Researcher: The target is the LTD domain of the Caenorhabditis elegans intermediate filament protein ifa-2, and the site is made mostly of loops. The binder is an antibody Fv.

Target: SRTSYQRSAKGNVAIKETSPEGKFVILENTHRAKEEPLGDWKLKRKIDGKREIVFTFPSDYILHPFQSVKIFARGQGIANPPEVLIFEGDETFGVGANVQTILYNNKGEERATHIQRQ

Starting binder: VH: QVQLVQSGAEVKKPGSSVKVSCKASGYTFTEGSISWVRQAPGQGLEWIGGIILFNDLTNYNAKFQGRVTITVDKSTTTAYMELSSLRSEDTAVYFCARRRLFSSARGLDVWGQGTTVTVSS VL: DIQMTQSPSSLSASVGDRVTITCKASQSIDDRLAWYQQKPGKAPKFLIYAASKLQSGVPDRFSGSGSGTDFTLTISSLQPEDFATYFCQQSLEYPWTFGQGTKLEIK

Structure prediction before any mutation:
């Protein structure tokens, strides 16, 4: 009746959670045995079809088997690499009724989605 | 000084178990993984299993079919590998080796000195 | 499991020679390939990661190349301390697997 969420992933990296308050995004590696190099991968959020927010992973970043990574907007948490990263571009990941969060690999291919609809 | 120091040589009878220790020092233990690798006389390297220390996730080579257990004591920064139901084919040098989880240098960059395990009747 | 096959099993060479060792994976491993050097009675020494990147302190006469299934280790001008056994290892997924080794001997 209020908010619905839809998630998908083409591989082993999923968008586990997005904060409704725009504070953070959580990704996870869902495979017990495969490392996922995410160097230069991009997490893009489109808020109500208007604003786009982009976080880029460090070039040597690896998401290890069953590892989660929590990415806070600036000022919303304390960095603790590699498990907690900071998006330095803004104090928010954005808040809206319809929010599309998409993970792109370093070739620009869509690998995971998290869609919020009100 | 990053260092992995292993327990001493073991002589065992078939059917028994061996537990080899690997004491880590000189780095933050939970930022790495520990793998166990063995080498039979005159032979190549065989990965036995490993543990990722930030989440305690273990993975094992299926060849050992539940005969191996890898554990850690984080308070002493020591990893252990226990191999049970020993056979003569298990005679080998057993190495522990570290992989840094959050570094561009992605490989087993520090190795213990090896522990010789001899299985004979 | 991903099988790693090295060739040759052994080779003889002289100081100053250019030497190439190959490693083949049973399925694509992208660039998730490491090389190690081992001298008798010693633990392996980490040389190359990500197929082509040199570990700190490794002489630049060592180089690696390849992606997918076919990889090479090259020593451009062999030195006396390079006579050893070399192993490739895939790090795409557990279990990690090694090639059977290539013994490099002095001619």
């Amino acid at each position: 009746s209020r908010t619905s969420y839809q998630r998908s992933a083409k591989g082993n990296v999923a968008i586990k959670e997005t904060s409704p308050e725009g504070k953070f995004v959580i990704l996870e590696n869902t495979h017990r045995a495969k490392e996922e190099p995410l160097g230069d991968w991009k997490l893009k959020r489109k808020i109500d079809g208007k604003r786009e927010i982009v976080f880029t992973f460090p070039s040597d970043y690896i998401l290890h088997p069953f590892q989660s990574v929590k990415i806070f907007a600036r000022g919303q948490g304390i960095a603790n690499p590699p498990e907690v990263l900071i998006f330095e571009g803004d104090e928010t990941f954005g808040v809206g009724a319809n929010v599309q969060t998409i993970l792109y690999n370093n070739k620009g291919e869509e690998r995971a989605t998290h869609i919020q609809r009100q | 000084q990053v260092q992995l120091v292993q327990s001493g040589a073991e002589v065992k009878k078939p059917g028994s178990s061996v537990k080899v220790s690997c004491k880590a020092s000189g780095y933050t233990f939970t930022e790495g993984s520990i793998s166990w690798v063995r080498q039979a006389p005159g032979q190549g390297l065989e990965w036995i299993g490993g543990i990722i220390l930030f989440n305690d996730l273990t993975n094992y080579n299926a060849k050992f079919q539940g005969r191996v257990t890898i554990t850690v004591d984080k308070s002493t920064t020591t990893a252990y590998m226990e191999l049970s139901s020993l056979r003569s084919e298990d005679t080998a040098v057993y190495f522990c080796a570290r992989r840094r989880l959050f570094s561009s240098a992605r490989g087993l960059d520090v190795w213990g000195q090896g522990t010789t395990v001899t299985v004979s009747s | 499991d991903i099988q790693m096959t090295q060739s040759p099993s052994s080779l003889s060479a002289s100081v100053g020679d250019r030497v190439t060792i190959t490693c083949k994976a049973s399925q694509s491993i992208d660039d998730r390939l490491a090389w190690y050097q081992q001298k008798p009675g010693k633990a392996p020494k980490f040389l190359i990661y990500a197929a082509s990147k040199l570990q700190s302190g490794v002489p630049d006469r060592f180089s690696g190349s390849g992606s997918g299934t076919d990889f090479t280790l090259t020593i451009s001008s062999l030195q006396p301390e390079d006579f050893a056994t070399y192993f490739c290892q895939q790090s795409l997924e557990y279990p990690w697997t090694f090639g059977q080794g290539t013994k490099l001997e002095i001619k």

Modeller: All structures, and all verdicts on whether binding rises, falls or holds, are computed rather than measured. Numbering is sequential along each chain. H: and L: mark the binder's heavy and light chains, and unprefixed residues are the target's.

Researcher: Take aspartate in place of H:Asn59, which hydrogen-bonds to Arg32's backbone, isoleucine in place of L:Arg32, touching Pro37, and valine in place of L:Glu93, touching Lys34. Which way does affinity move?

Modeller: Downward, by prediction. L:Val93 adds contact with Ala33, but L:Ile32 disengages, and H:Asp59 and H:Asn55 lose their backbone bonds, plausibly the greater cost.

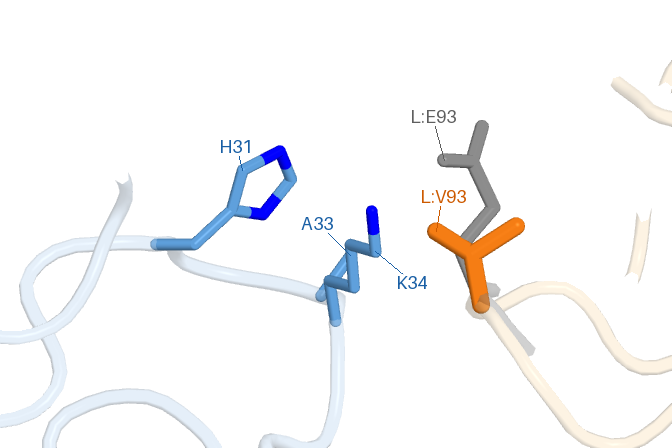
Valine (orange) in place of L:Glu93 (gray), with target His31, Ala33 and Lys34 (blue). Dashes in these pictures mark polar contacts in a single prediction; the text follows the consensus of the predictions, so the two can differ.

Researcher: H:Leu57 rests against Arg32, Pro65 and Phe66, and H:Leu101's backbone bonds to His64. Do lysine in place of H:Leu57, tyrosine in place of H:Leu101 and isoleucine in place of L:Glu93 make the binder stick better?

Modeller: No, predicted binding worsens. The binder shifts, H:Tyr101 reaches Pro82 without the backbone bond, and H:Lys57 lets go, perhaps repelled by Arg32.

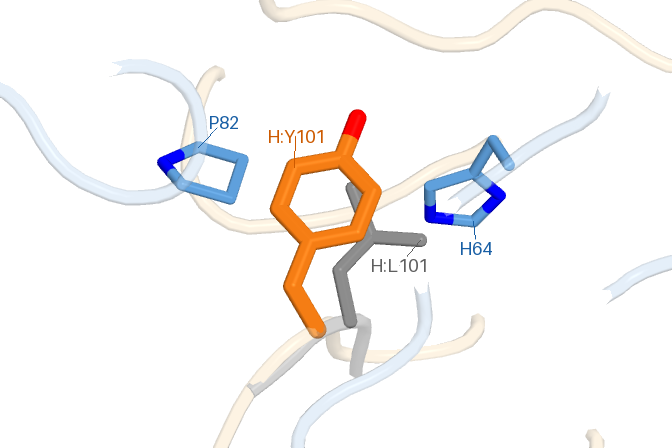
Tyrosine in place of H:Leu101, poses overlaid, with His64 and Pro82.

Researcher: H:Phe54 touches His64 and Gln67, H:Asn55 bonds to Pro65's backbone, and H:Arg99 salt-bridges Glu35. Could asparagine, tryptophan and histidine in their respective places cost some grip?

Modeller: Yes, the predicted grip loosens greatly. This candidate has no reliable placement, so contacts cannot explain why.

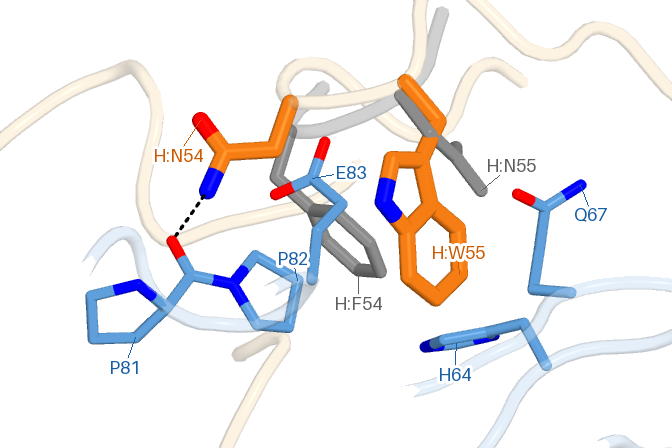
Asparagine and tryptophan in place of H:Phe54 and H:Asn55, poses overlaid, with His64, Gln67 and Pro82.

Researcher: L:Tyr94 pairs backbones with Ala33. What would you anticipate from arginine in its place, histidine in place of H:Arg99 and tyrosine in place of H:Leu101?

Modeller: A predicted decline. H:Tyr101 and L:Arg94 keep their backbone bonds, and L:Arg94 takes over the Glu35 salt bridge that H:His99 drops. The contacts leave the decline unexplained.

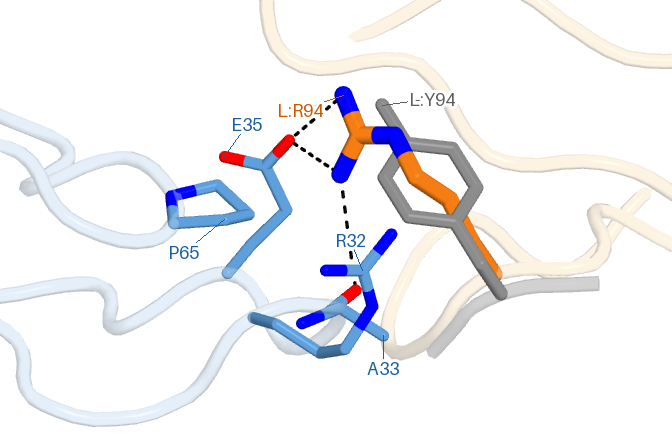
Arginine in place of L:Tyr94, with Ala33, Glu35 and Pro65.

Researcher: H:Phe102 lies against His64 and Pro82. In which direction do glutamate in its place, tryptophan in place of H:Asn59 and glutamine in place of L:Arg32 push binding?

Modeller: Sharply downward, as computed. H:Trp59 still bonds to Arg32, but L:Gln32 disengages and H:Asn55 loses its bond. H:Glu102 sits against Tyr61 and Pro82, where shielding a charge from water may be costly.

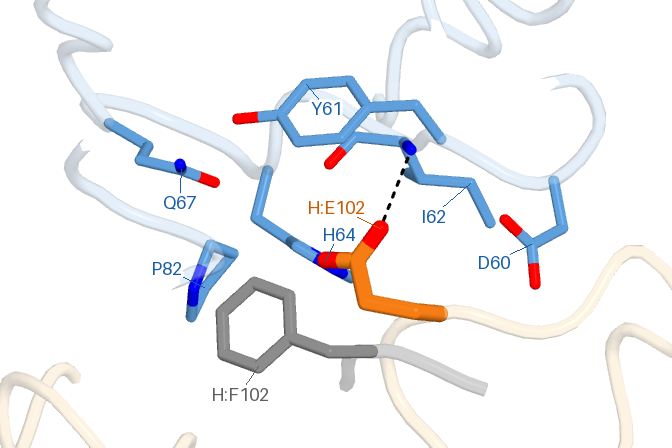
Glutamate in place of H:Phe102, with Tyr61, Ile62, His64 and Pro82.

Researcher: Consider serine in place of H:Leu101 and isoleucine in place of H:Phe102, both at His64, plus glutamate in place of L:Tyr94, at Ala33. Does this candidate bind more tightly than the working design?

Modeller: No, predicted binding is far weaker. Disturbing two contact regions together may be responsible, but the pose is too uncertain to tell.

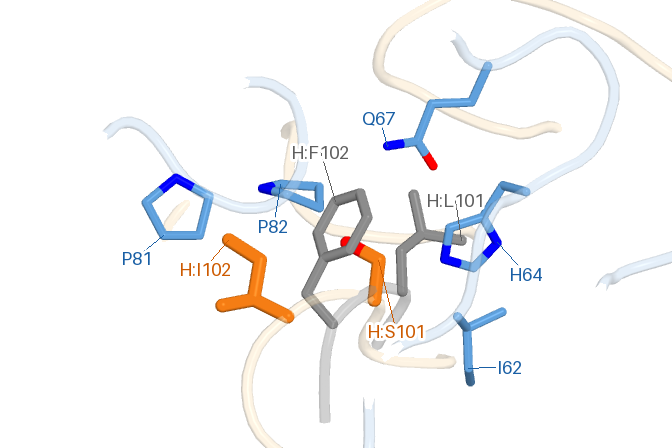
Serine and isoleucine in place of H:Leu101 and H:Phe102, with His64, Pro81 and Pro82.

Researcher: Where does affinity go with phenylalanine in place of H:Asn55 and glutamine in place of H:Leu57, both at Pro65, plus tyrosine in place of H:Ser104, which touches Asp60?

Modeller: Far downward, by prediction, with no trustworthy pose to supply a reason. The working design is still the starting one.

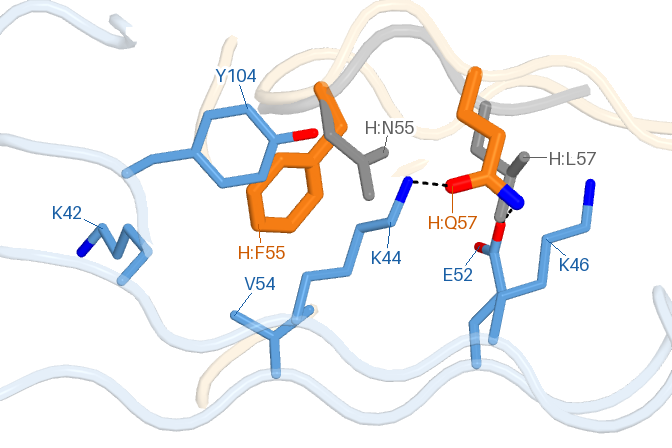
Phenylalanine and glutamine in place of H:Asn55 and H:Leu57, poses overlaid, with target Lys44, Glu52 and Tyr104.

Researcher: Does proline in place of H:Ala105, which makes no lasting target contact, improve binding?

Modeller: Yes, predicted binding improves, and this becomes the working design. The proline makes no lasting contact either, but L:Leu92 now pairs backbones with Glu35, and L:Glu93 reaches Ala33. Proline restricts backbone motion, so it may steady the heavy chain's third binding loop.

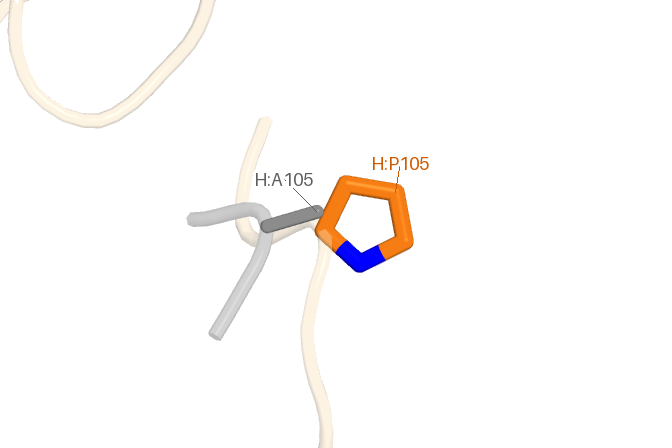
Proline in place of H:Ala105, with no target residue near enough to draw.

Researcher: Could grip suffer from arginine in place of H:Asn55, at Pro65, isoleucine in place of H:Phe102, at His64 and Pro82, and methionine in place of the noncontacting H:Leu108?

Modeller: Yes, the modelled grip loosens. H:Ile102 meets Pro81, H:Met108 stays clear, and H:Arg55 bonds to Phe66's backbone instead. H:Ile52 leaves Pro65 and H:Leu57 leaves Arg32, suggesting their loop sits less snugly.

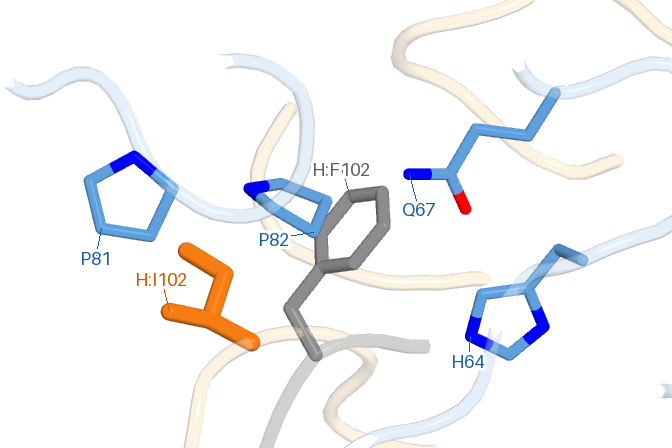
Isoleucine in place of H:Phe102, with His64, Pro81 and Pro82.

Researcher: What would you expect from asparagine in place of H:Arg99, Glu35's partner, with tryptophan in place of L:Leu92 and tyrosine in place of L:Glu93, both against Lys34?

Modeller: Essentially no predicted change, so the working design stays. Glu35 loses the salt bridge and backbone bond, while L:Tyr93 reaches His31 and L:Tyr94 reaches Pro65. Added packing may offset the losses.

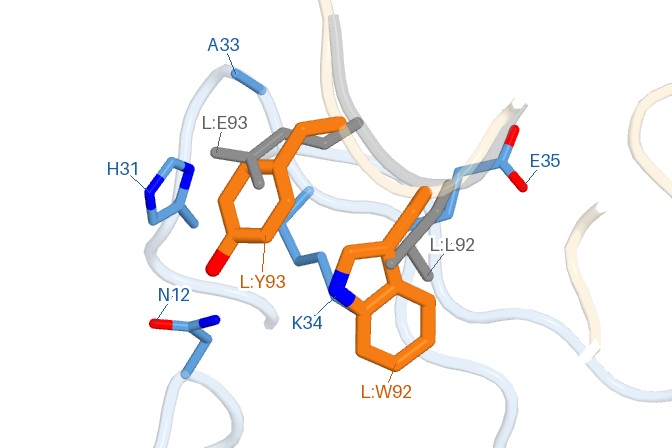
Tryptophan and tyrosine in place of L:Leu92 and L:Glu93, with His31, Lys34 and Glu35.

Researcher: Which way is binding pushed by asparagine in place of H:Leu101 and isoleucine in place of H:Phe102, both at His64, plus isoleucine in place of L:Glu93, at Ala33 and Lys34?

Modeller: Slightly upward, as computed, and all three mutations carry forward. H:Asn101 lacks the backbone bond, H:Ile102 only grazes Pro82, and L:Ile93 keeps both contacts. New packing may compensate: H:Phe54 on Pro82, L:Tyr94 on Pro65, and H:Pro105 replacing H:Arg106 on Ile62.

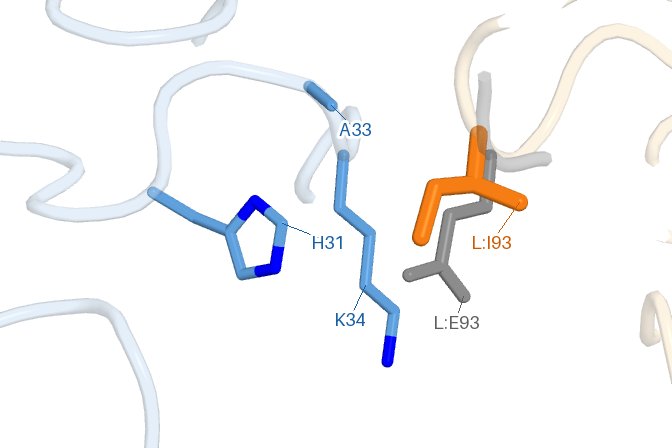
Isoleucine in place of L:Glu93, with His31, Ala33 and Lys34.

Researcher: Is binding tighter with glutamate in place of H:Asn59, bonded to Arg32, tyrosine in place of H:Ile102, grazing Pro82, and histidine in place of L:Trp96, grazing Glu35?

Modeller: No, it is predicted to weaken. H:Tyr102 covers Pro81 and Pro82, and L:His96 remains marginal. As with aspartate earlier, H:Glu59 and H:Asn55 lose their bonds, perhaps because a carboxylate cannot donate hydrogen bonds as asparagine does.

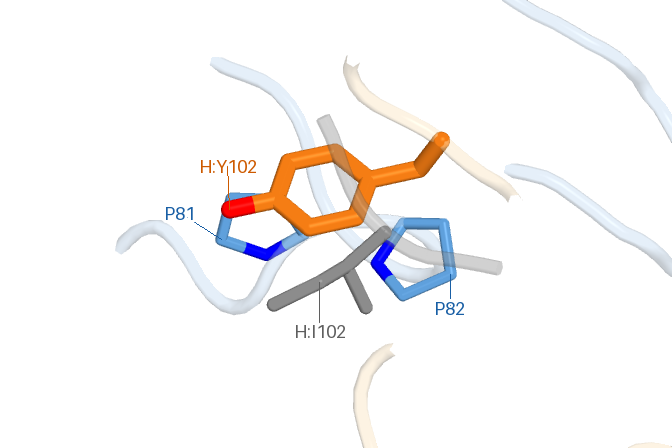
Tyrosine in place of H:Ile102, with Pro81 and Pro82.

Researcher: How does affinity move with valine in place of H:Asn55 and tyrosine in place of H:Leu57, both at Pro65, plus alanine in place of H:Ile102, near Pro82?

Modeller: Downward, by prediction. H:Tyr57 keeps leucine's contacts and H:Ala102's backbone bonds to His64. However, H:Val55 merely touches Gln67, and both H:Thr58's bond to Arg32 and the Pro65 bond vanish, which may outweigh the gains.

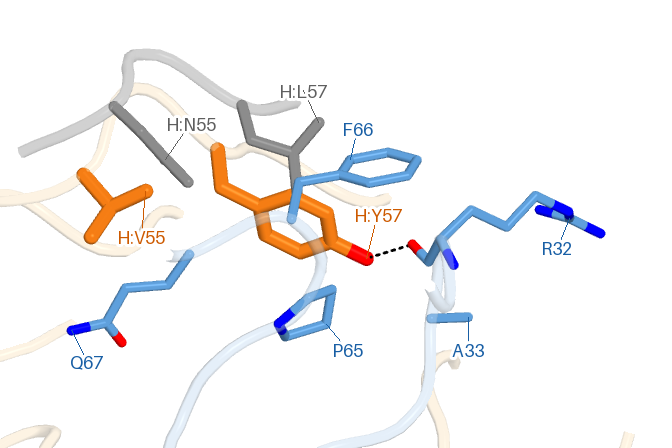
Valine and tyrosine in place of H:Asn55 and H:Leu57, with Arg32, Pro65, Phe66 and Gln67.

Researcher: Does the binder stick better with tyrosine in place of H:Asn101, at His64, glycine in place of L:Leu92, at Lys34 and Glu35, and glutamate in place of L:Ile93, at Ala33 and Lys34?

Modeller: No, predicted binding is much worse. H:Tyr101 adds Pro82 and L:Glu93 keeps its neighbours, but L:Gly92 nearly disengages, and H:Thr58 and H:Asn59 lose backbone bonds with Arg32. Glycine's flexibility and missing side chain may contribute.

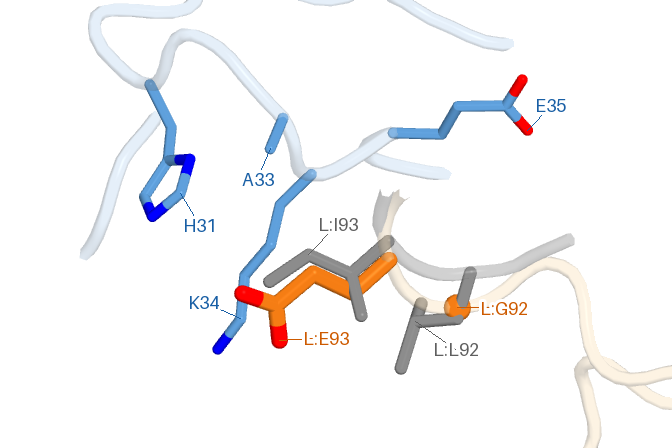
Glycine and glutamate in place of L:Leu92 and L:Ile93, with Ala33, Lys34 and Glu35.

Researcher: H:Thr58's backbone bonds to Arg32. Could isoleucine in its place, leucine in place of H:Asn101 and histidine in place of L:Leu92 cost some grip?

Modeller: No, the predicted grip tightens, and all three are kept. H:Ile58 only brushes Arg32, but H:Leu101 restores the His64 bond, L:His92 preserves leucine's contacts, and L:Arg32 gains Pro37 and a salt bridge to Glu35. These gains probably help, though no single mutation can take the credit.

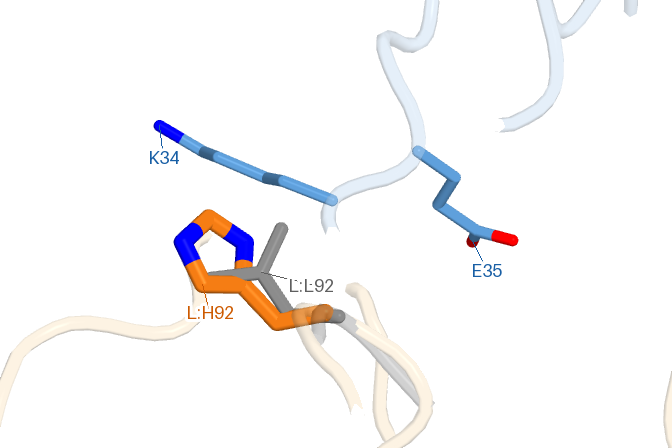
Histidine in place of L:Leu92, with Lys34 and Glu35.

Researcher: Which design is best overall?

Modeller: That one, predicted to bind far better than the start, with a confidently modelled interface. It carries H:Ile58, H:Ile102, H:Pro105, L:His92 and L:Ile93.

Final binder: VH: QVQLVQSGAEVKKPGSSVKVSCKASGYTFTEGSISWVRQAPGQGLEWIGGIILFNDLINYNAKFQGRVTITVDKSTTTAYMELSSLRSEDTAVYFCARRRLISSPRGLDVWGQGTTVTVSS VL: DIQMTQSPSSLSASVGDRVTITCKASQSIDDRLAWYQQKPGKAPKFLIYAASKLQSGVPDRFSGSGSGTDFTLTISSLQPEDFATYFCQQSHIYPWTFGQGTKLEIK

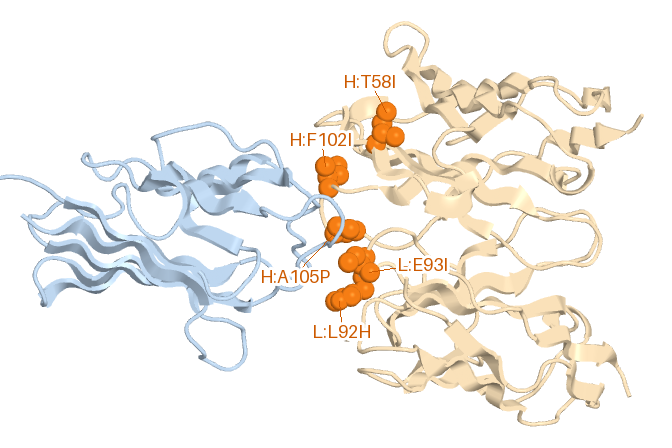
The final complex, target pale blue and binder pale orange, with changed side chains as orange spheres.

Researcher: What does this target want from a binder?

Modeller: The predictions favor backbone hydrogen bonds surrounded by packing. Around Arg32 and His64 through Gln67, that means aromatic H:Phe54, aliphatic H:Ile52, H:Leu57 and H:Leu101, and the small amides H:Asn55 and H:Asn59. Nonpolar H:Ile102 meets Pro81 and Pro82, while rigid H:Pro105 is the only mutation supported in isolation.

Along Ala33 through Glu35, they favor substantial side chains, as in L:His92, L:Ile93 and L:Tyr94. H:Arg99 and L:Arg32 complement Glu35's charge, although one candidate loses H:Arg99 at no net cost.

They disfavor replacing H:Asn55, H:Leu57, H:Asn59 or L:Tyr94, and introducing H:Tyr101, H:Glu102 or L:Gly92. Each of those warnings is tentative, because it rests on mutations made together.